# Minibinder variants against large polyvalent protein associated domain-containing protein

The target is large polyvalent protein associated domain-containing protein, possibly a single domain of it.

Target sequence: MDKSHVYVKVDNRGCIIRCEGGYTTPADLTGWVQIDKGYGDRYNLCQSNYFDGNLYTEDGIPCYKLVDGKVMDRTLEEIAADRTALPAPMPTQEERISALESAMLSMMGVNIDV

Starting binder: SLSEFVKGKIREFIAQIDKLEKNNDVNNENYNRAAIEKVIQEMSKQFSKVPDELKDEYKKILSKIIGNGDYRTLEQMKNALKSLL

A model of the two together, with the target as the first chain:
């Protein structure tokens, strides 16, 4: 029985953007980097099981990077820096309440447009 | 052709994509990456729940859709799944 190989794809910063291997090994491995191999479901289904967490935050920021062939967790500072490049953050709860109060006052000022 | 059990799973994954498409800006690359990964992880997690006699059939789906797919949008992934039905 042969070991299942784990492959990752990285972006131009070295952030891990895909992980495939075992049952899902790509037919064309051009641009993929082998990072490990082993037996069992951790390796057979590595895209779900190899990493302790997800490859991305819920807002799509990579959680891992490849440095000299080794998987590294990205730091909270690195993730926060990426997050500042996303669209403006959702308004705070206080800001949302204030906006609702302003909208209600505007509606009380009578909107005569259709 | 695929068993009705596996087709049922494919329809569930398509429904998951439909929900994810309704959430936010479908042109947001970061959202698309995270959403595509959620579907991939769900497809992979279902393997242990597939009846033994259907596991080889399901592995072929995993290989074709996940291993050999290169999706930038949820729509691309949904179309690939629909092509199996």
């Amino acid at each position: 029985m042969d070991k299942s190989h784990v492959y990752v794809k990285v972006d131009n910063r070295g952030c891990i953007i895909r992980c495939e291997g075992g049952y899902t090994t790509p037919a064309d491995l051009t641009g993929w980097v082998q990072i490990d191999k082993g037996y069992g479901d951790r390796y057979n289904l590595c895209q779900s099981n190899y990493f302790d967490g997800n490859l991305y935050t819920e807002d799509g920021i990579p959680c891992y990077k490849l440095v000299d062939g080794k998987v590294m967790d990205r730091t909270l500072e690195e993730i926060a820096a990426d997050r500042t490049a996303l669209p403006a953050p959702m308004p705070t709860q206080e800001e949302r309440i204030s906006a609702l109060e302003s909208a209600m006052l505007s509606m009380m000022g009578v909107n005569i447009d259709v | 052709s695929l068993s009705e059990f596996v087709k049922g799973k494919i329809r569930e994954f398509i429904a998951q994509i439909d929900k994810l498409e309704k959430n936010n800006d479908v042109n947001n690359e970061n959202y698309n990456r995270a959403a595509i990964e959620k579907v991939i992880q769900e497809m992979s997690k279902q393997f242990s729940k597939v009846p033994d006699e259907l596991k080889d059939e399901y592995k072929k789906i995993l290989s074709k859709i996940i291993g050999n797919g290169d999706y930038r949008t949820l729509e691309q992934m949904k179309n690939a799944l629909k092509s199996l039905l």

All structures and outcomes here are computed, and none rests on a measurement.

## Helices 2 and 3 and the loop before helix 2

Round 1 takes the starting binder as the template, the best design so far, and makes N30→T and G67→R. Binder N30, in helix 2, rests against target G60 and L86, while G67, in helix 3, grazes target R18, E20, T24 and P26. The calculation strongly disfavors the pair. No reliable binding pose emerges, and the two effects cannot be separated.

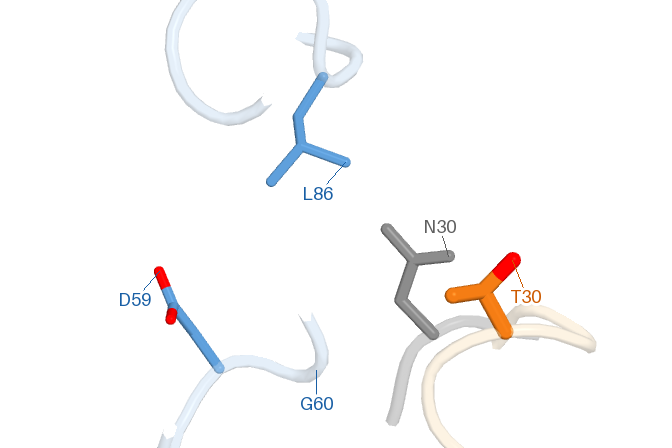
N30→T beside target D59, G60 and L86, with the old side chain gray, the new one orange and target residues blue. Each close-up shows one of several predicted models, with close polar atoms joined by dashes; the text follows the consensus of the predictions, so the two can differ.

Round 2 makes K59→I in helix 3, where the lysine lies against target Y23. The variant is a far poorer predicted binder, with no trustworthy placement on the target. A long, flexible side chain may cover the tyrosine ring in a way that branched isoleucine cannot.

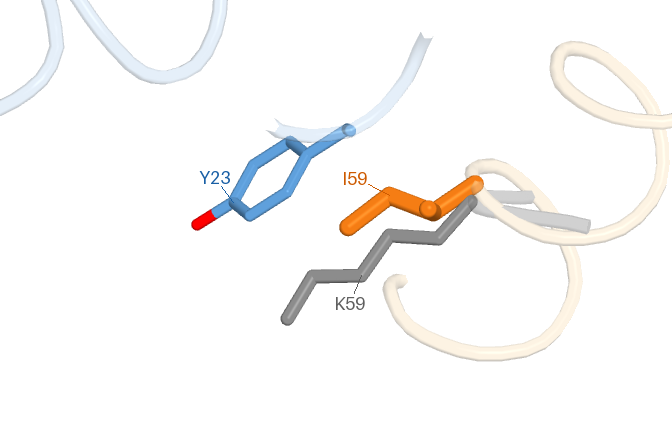
K59→I near target Y23, with the variant laid onto the template's pose.

Round 3 combines D25→N in the loop with I61→V in helix 3. Neither original residue keeps a steady contact with the target. This variant is expected to be a much stronger binder and becomes the template. Binder N25 brushes target P89 and M90, and binder Q41 trades its hydrogen bond to target N54 for packing against target S48. These small shifts neither explain the gain nor show which mutation supplies it.

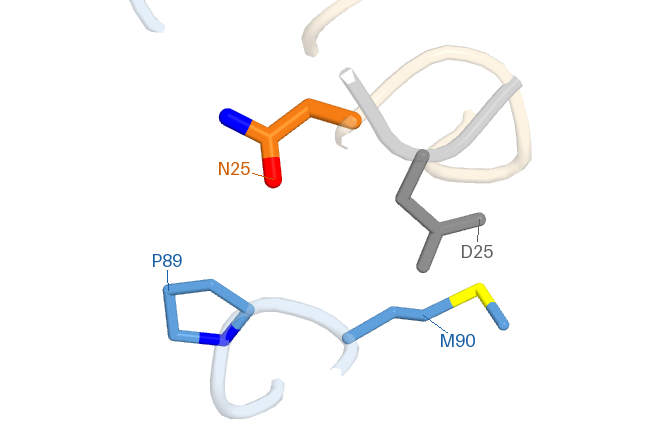
D25→N near target P89 and M90, with the old binder laid onto the new pose.

Round 4 pairs R33→K with S63→D. In helix 2, R33 packs against target Y56 and hydrogen-bonds to the backbone of target G60; in helix 3, S63 skims target Y23. The pair is disfavored by the calculation. K33 keeps the packing but loses the hydrogen bond, and D63 lightly touches target Y23 and T25. Lysine's shorter reach may matter, as may the added negative charge.

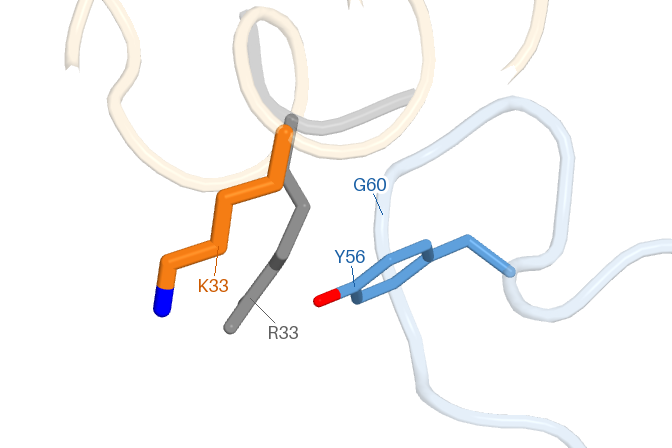
R33→K with target Y56 and G60.

Round 5 makes N24→E and I66→K. Loop residue N24 grazes target M90 and T92, while I66, in helix 3, sits against target T24 and hydrogen-bonds through its backbone to target R18. Much weaker binding is expected. E24 has no steady partner, and K66 only brushes target R18, E20, T24 and P26. Binder N68 loses its hydrogen bond to the backbone of target A27, though binder Q41 regains target N54. Placing lysine near an arginine is one plausible cost.

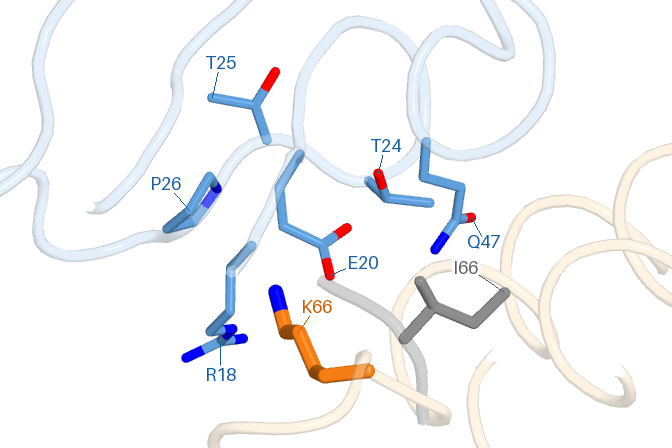
I66→K among target R18, E20, T24 and P26.

## Helix 3 opposite the target's T24–A27 loop

Round 6 tests G67→K, replacing a glycine in faint contact with target R18, T24 and P26. The calculation heavily disfavors it and finds no dependable pose. There may be too little room here for a side chain.

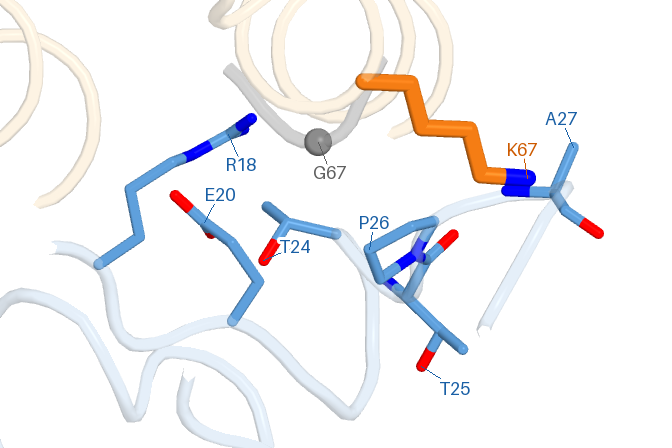
G67→K laid onto the template's pose, near target R18, T24, P26 and A27.

Round 7 gives the same lightly touching glycine an uncharged replacement, G67→L. This is a far poorer predicted binder, again without a reliable pose. Charge alone therefore seems an unlikely explanation, leaving bulk or a backbone shape that suits glycine.

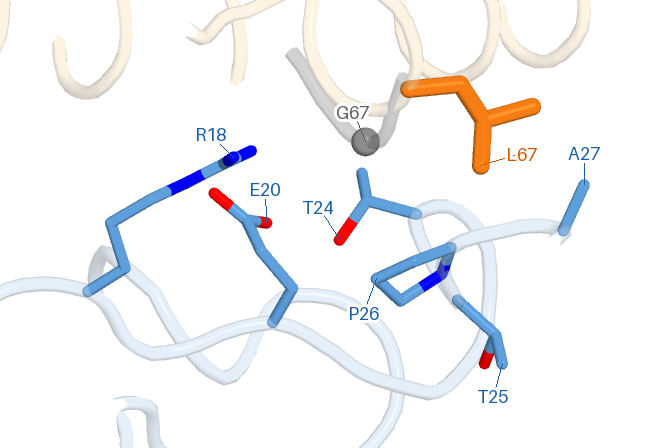
G67→L laid onto the template's pose, near target R18, T24, P26 and A27.

## Helix 2 along target S48–G60

Round 8 makes Q41→E, where the glutamine packs against target S48. The variant is expected to be a weaker binder. E41 makes only glancing contact with target S48 and N54. Glutamate is similar in size, but its charge is costlier to shield from water, which may loosen the contact.

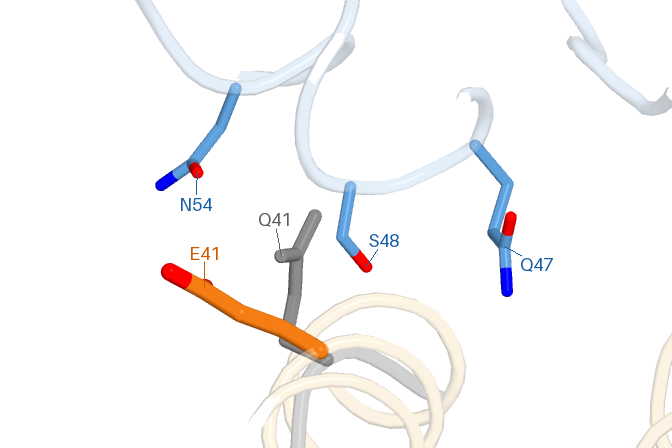
Q41→E with target Q47, S48 and N54.

Round 9 tries R33→L, replacing the arginine that meets target Y56 and the backbone of target G60. The mutation is strongly disfavored by the calculation, and no convincing complex forms. Leucine offers neither arginine's reach nor its hydrogen-bond donors, so hydrophobic surface alone appears insufficient.

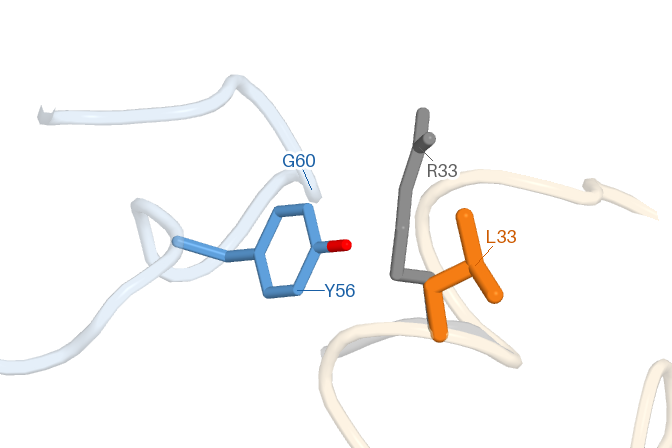
R33→L laid onto the template's pose, beside target Y56 and G60.

Round 10 combines R33→E, at the same contact, with L62→F in helix 3, where leucine skims target T24 and L45. Predicted binding is far poorer, and the pose is uncertain. Glutamate cannot donate arginine's hydrogen bond and may be repelled by target E58 and D59, but the larger phenylalanine could also interfere.

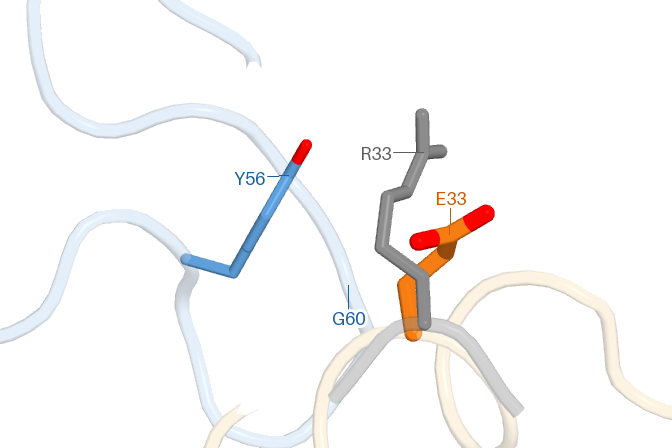
R33→E laid onto the template's pose, beside target Y56 and G60.

Round 11 changes that arginine and its neighbor with R33→H and A34→V; the alanine lightly touches target T57, E58 and G60. A much weaker binder is expected. H33 still packs against target Y56 but lacks the backbone hydrogen bond, and V34 grazes target Y56 through G60. Binder Q41 shifts from target S48 to a hydrogen bond with target N54. Histidine may be too short, though valine's share is unknown.

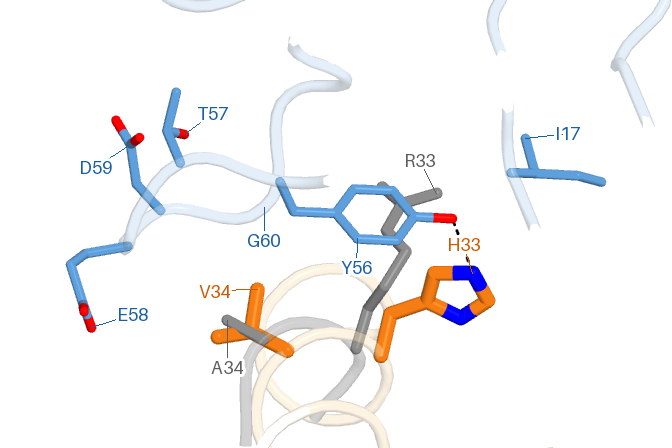
R33→H and A34→V with target I17 and Y56 through G60.

## The loop before helix 2

Round 12 makes N24→G, removing a side chain that brushes target M90 and T92. The calculation favors it, so G24 joins N25 and V61 in the template. The glycine has no steady target contact. It might let the loop bend more comfortably, but the contacts do not explain the gain.

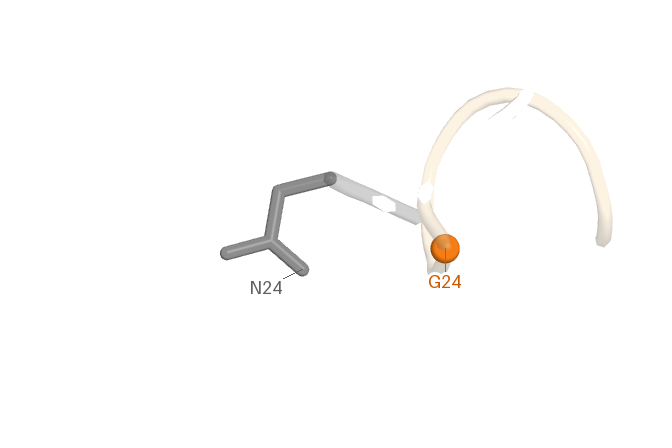
N24→G with the old binder laid onto the new pose and no target residue close enough to draw.

## The end of helix 3 and the following loop

Round 13 tests G67→M, where the glycine now skims target T24 and P26. The variant is a far poorer predicted binder and has no reliable pose. Even a flexible, unbranched side chain seems hard to accommodate.

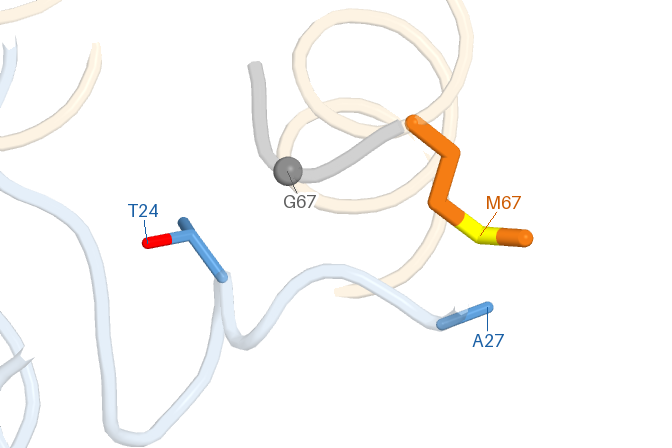
G67→M laid onto the template's pose, near target T24 and A27.

Round 14 puts a smaller, polar residue at the same spot with G67→N. The calculation strongly disfavors it. N67 grazes target P26 and A27, while binder N68 loses its hydrogen bond to the backbone of target A27. A side chain at position 67 probably disturbs the fit of the adjoining loop.

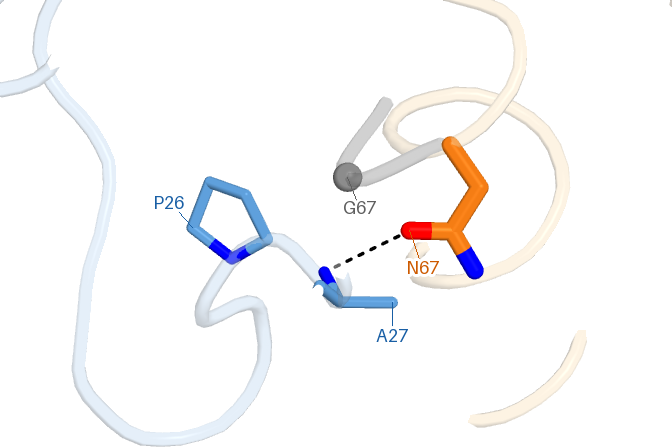
G67→N near target P26 and A27, with the old binder laid onto the new pose.

Round 15 pairs E37→Y with G67→H. E37, in helix 2, rests against target L55, and G67 brushes target T24 and P26. Binding is expected to be much weaker. Y37 nevertheless packs against target L55 and Y56 and hydrogen-bonds to the backbone of target Q47. H67 lies along target T24 through P26 and bonds to the T24 backbone, and binder R33 and L62 gain packing. However, binder N68 and G69 lose their hydrogen bonds to target A27 and R18, respectively, which may outweigh the new contacts.

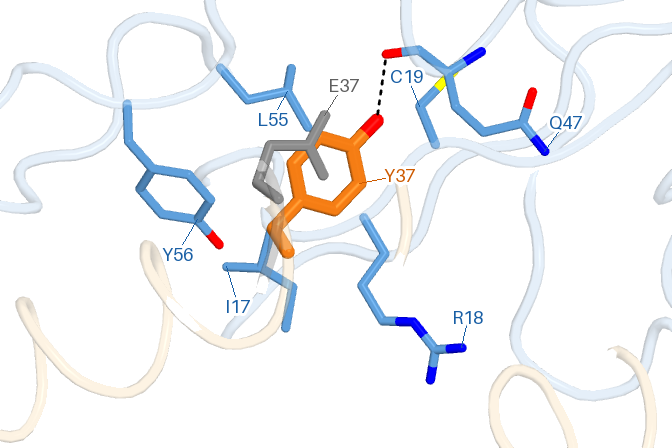
E37→Y with target Q47, L55 and Y56 and the strand around target R18.

Round 16 makes N68→V, replacing the loop residue that hydrogen-bonds to the backbone of target A27. The result is a far poorer predicted binder. V68 holds no steady target contact. Its side chain cannot hydrogen-bond, which supports the idea that this polar link anchors the loop.

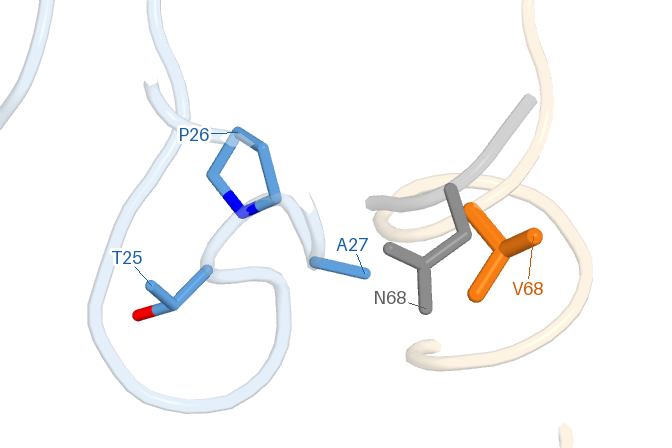
N68→V with target T25, P26 and A27.

## Helix 2 opposite target Y56 and Q47

Round 17 tries R33→N; in the current template, the arginine packs against target Y56. The calculation disfavors the mutation. N33 also packs against that tyrosine, so the contacts offer no clear explanation, although a smaller side chain may cover the ring less well.

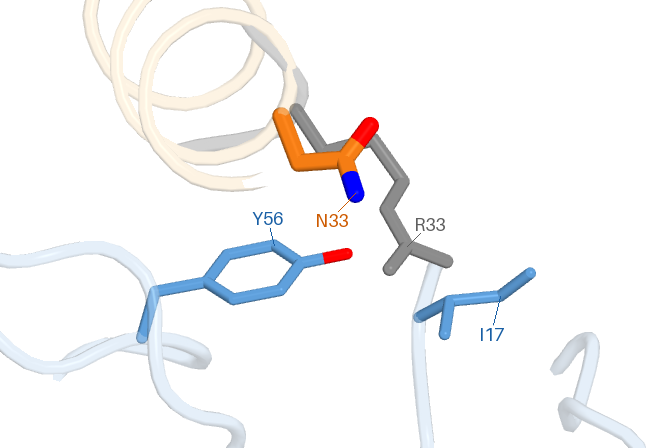
R33→N with target I17 and Y56.

Round 18 makes I40→K, where the isoleucine only grazes target Q47. The variant is a better predicted binder and becomes the template. K40 forms a salt bridge with target E20, despite lying near the positive charge of target R18. Binder D70 gains a salt bridge with that arginine, binder S44 bonds to the backbone of target L45, and binder L62 packs against target Y23. The charge pairing probably outweighs the repulsion.

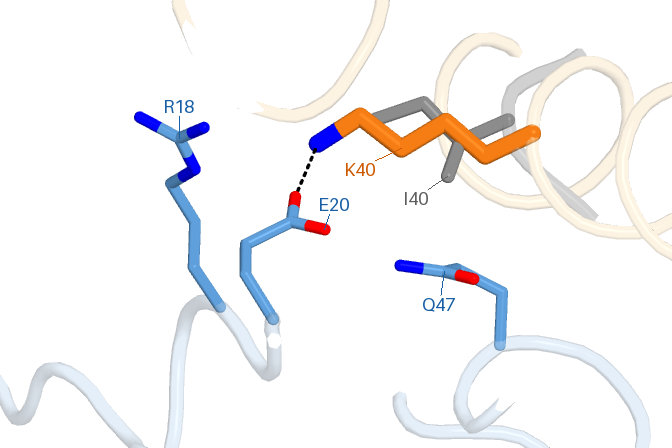
I40→K with target R18, E20 and Q47.

## The whole interface

The top-ranked variant carries N24→G, D25→N, I40→K and I61→V, and is expected to be a much stronger binder than the start.

Final binder: SLSEFVKGKIREFIAQIDKLEKNGNVNNENYNRAAIEKVKQEMSKQFSKVPDELKDEYKKVLSKIIGNGDYRTLEQMKNALKSLL

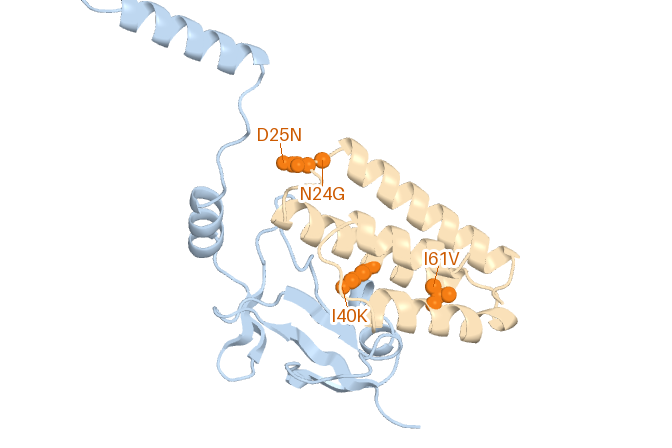
The final complex, with the target pale blue, the binder pale orange and side chains that differ from the start as orange spheres.

On binder helix 2, the predictions favor arginine at 33 to reach target Y56 and the G60 backbone, lysine at 40 to pair with target E20, and neutral glutamine over glutamate at 41. On helix 3, they favor lysine over isoleucine at 59, against target Y23, and glycine over every replacement tried at 67. Nonpolar I66 also looks worth keeping against target T24, although it is changed only in a pair. The next loop does better with hydrogen-bonding asparagine at 68 than with valine. Binder S44, F47, G69 and D70 add modelled contacts, with F47 against target Y23 and L45, but remain untested.

Away from the main contacts, the predictions favor binder G24, and N25 with V61 as a pair. They argue against shortening R33, adding a side chain at 67, or gaining contacts at the expense of the binder loop's hydrogen bonds to target A27 and R18.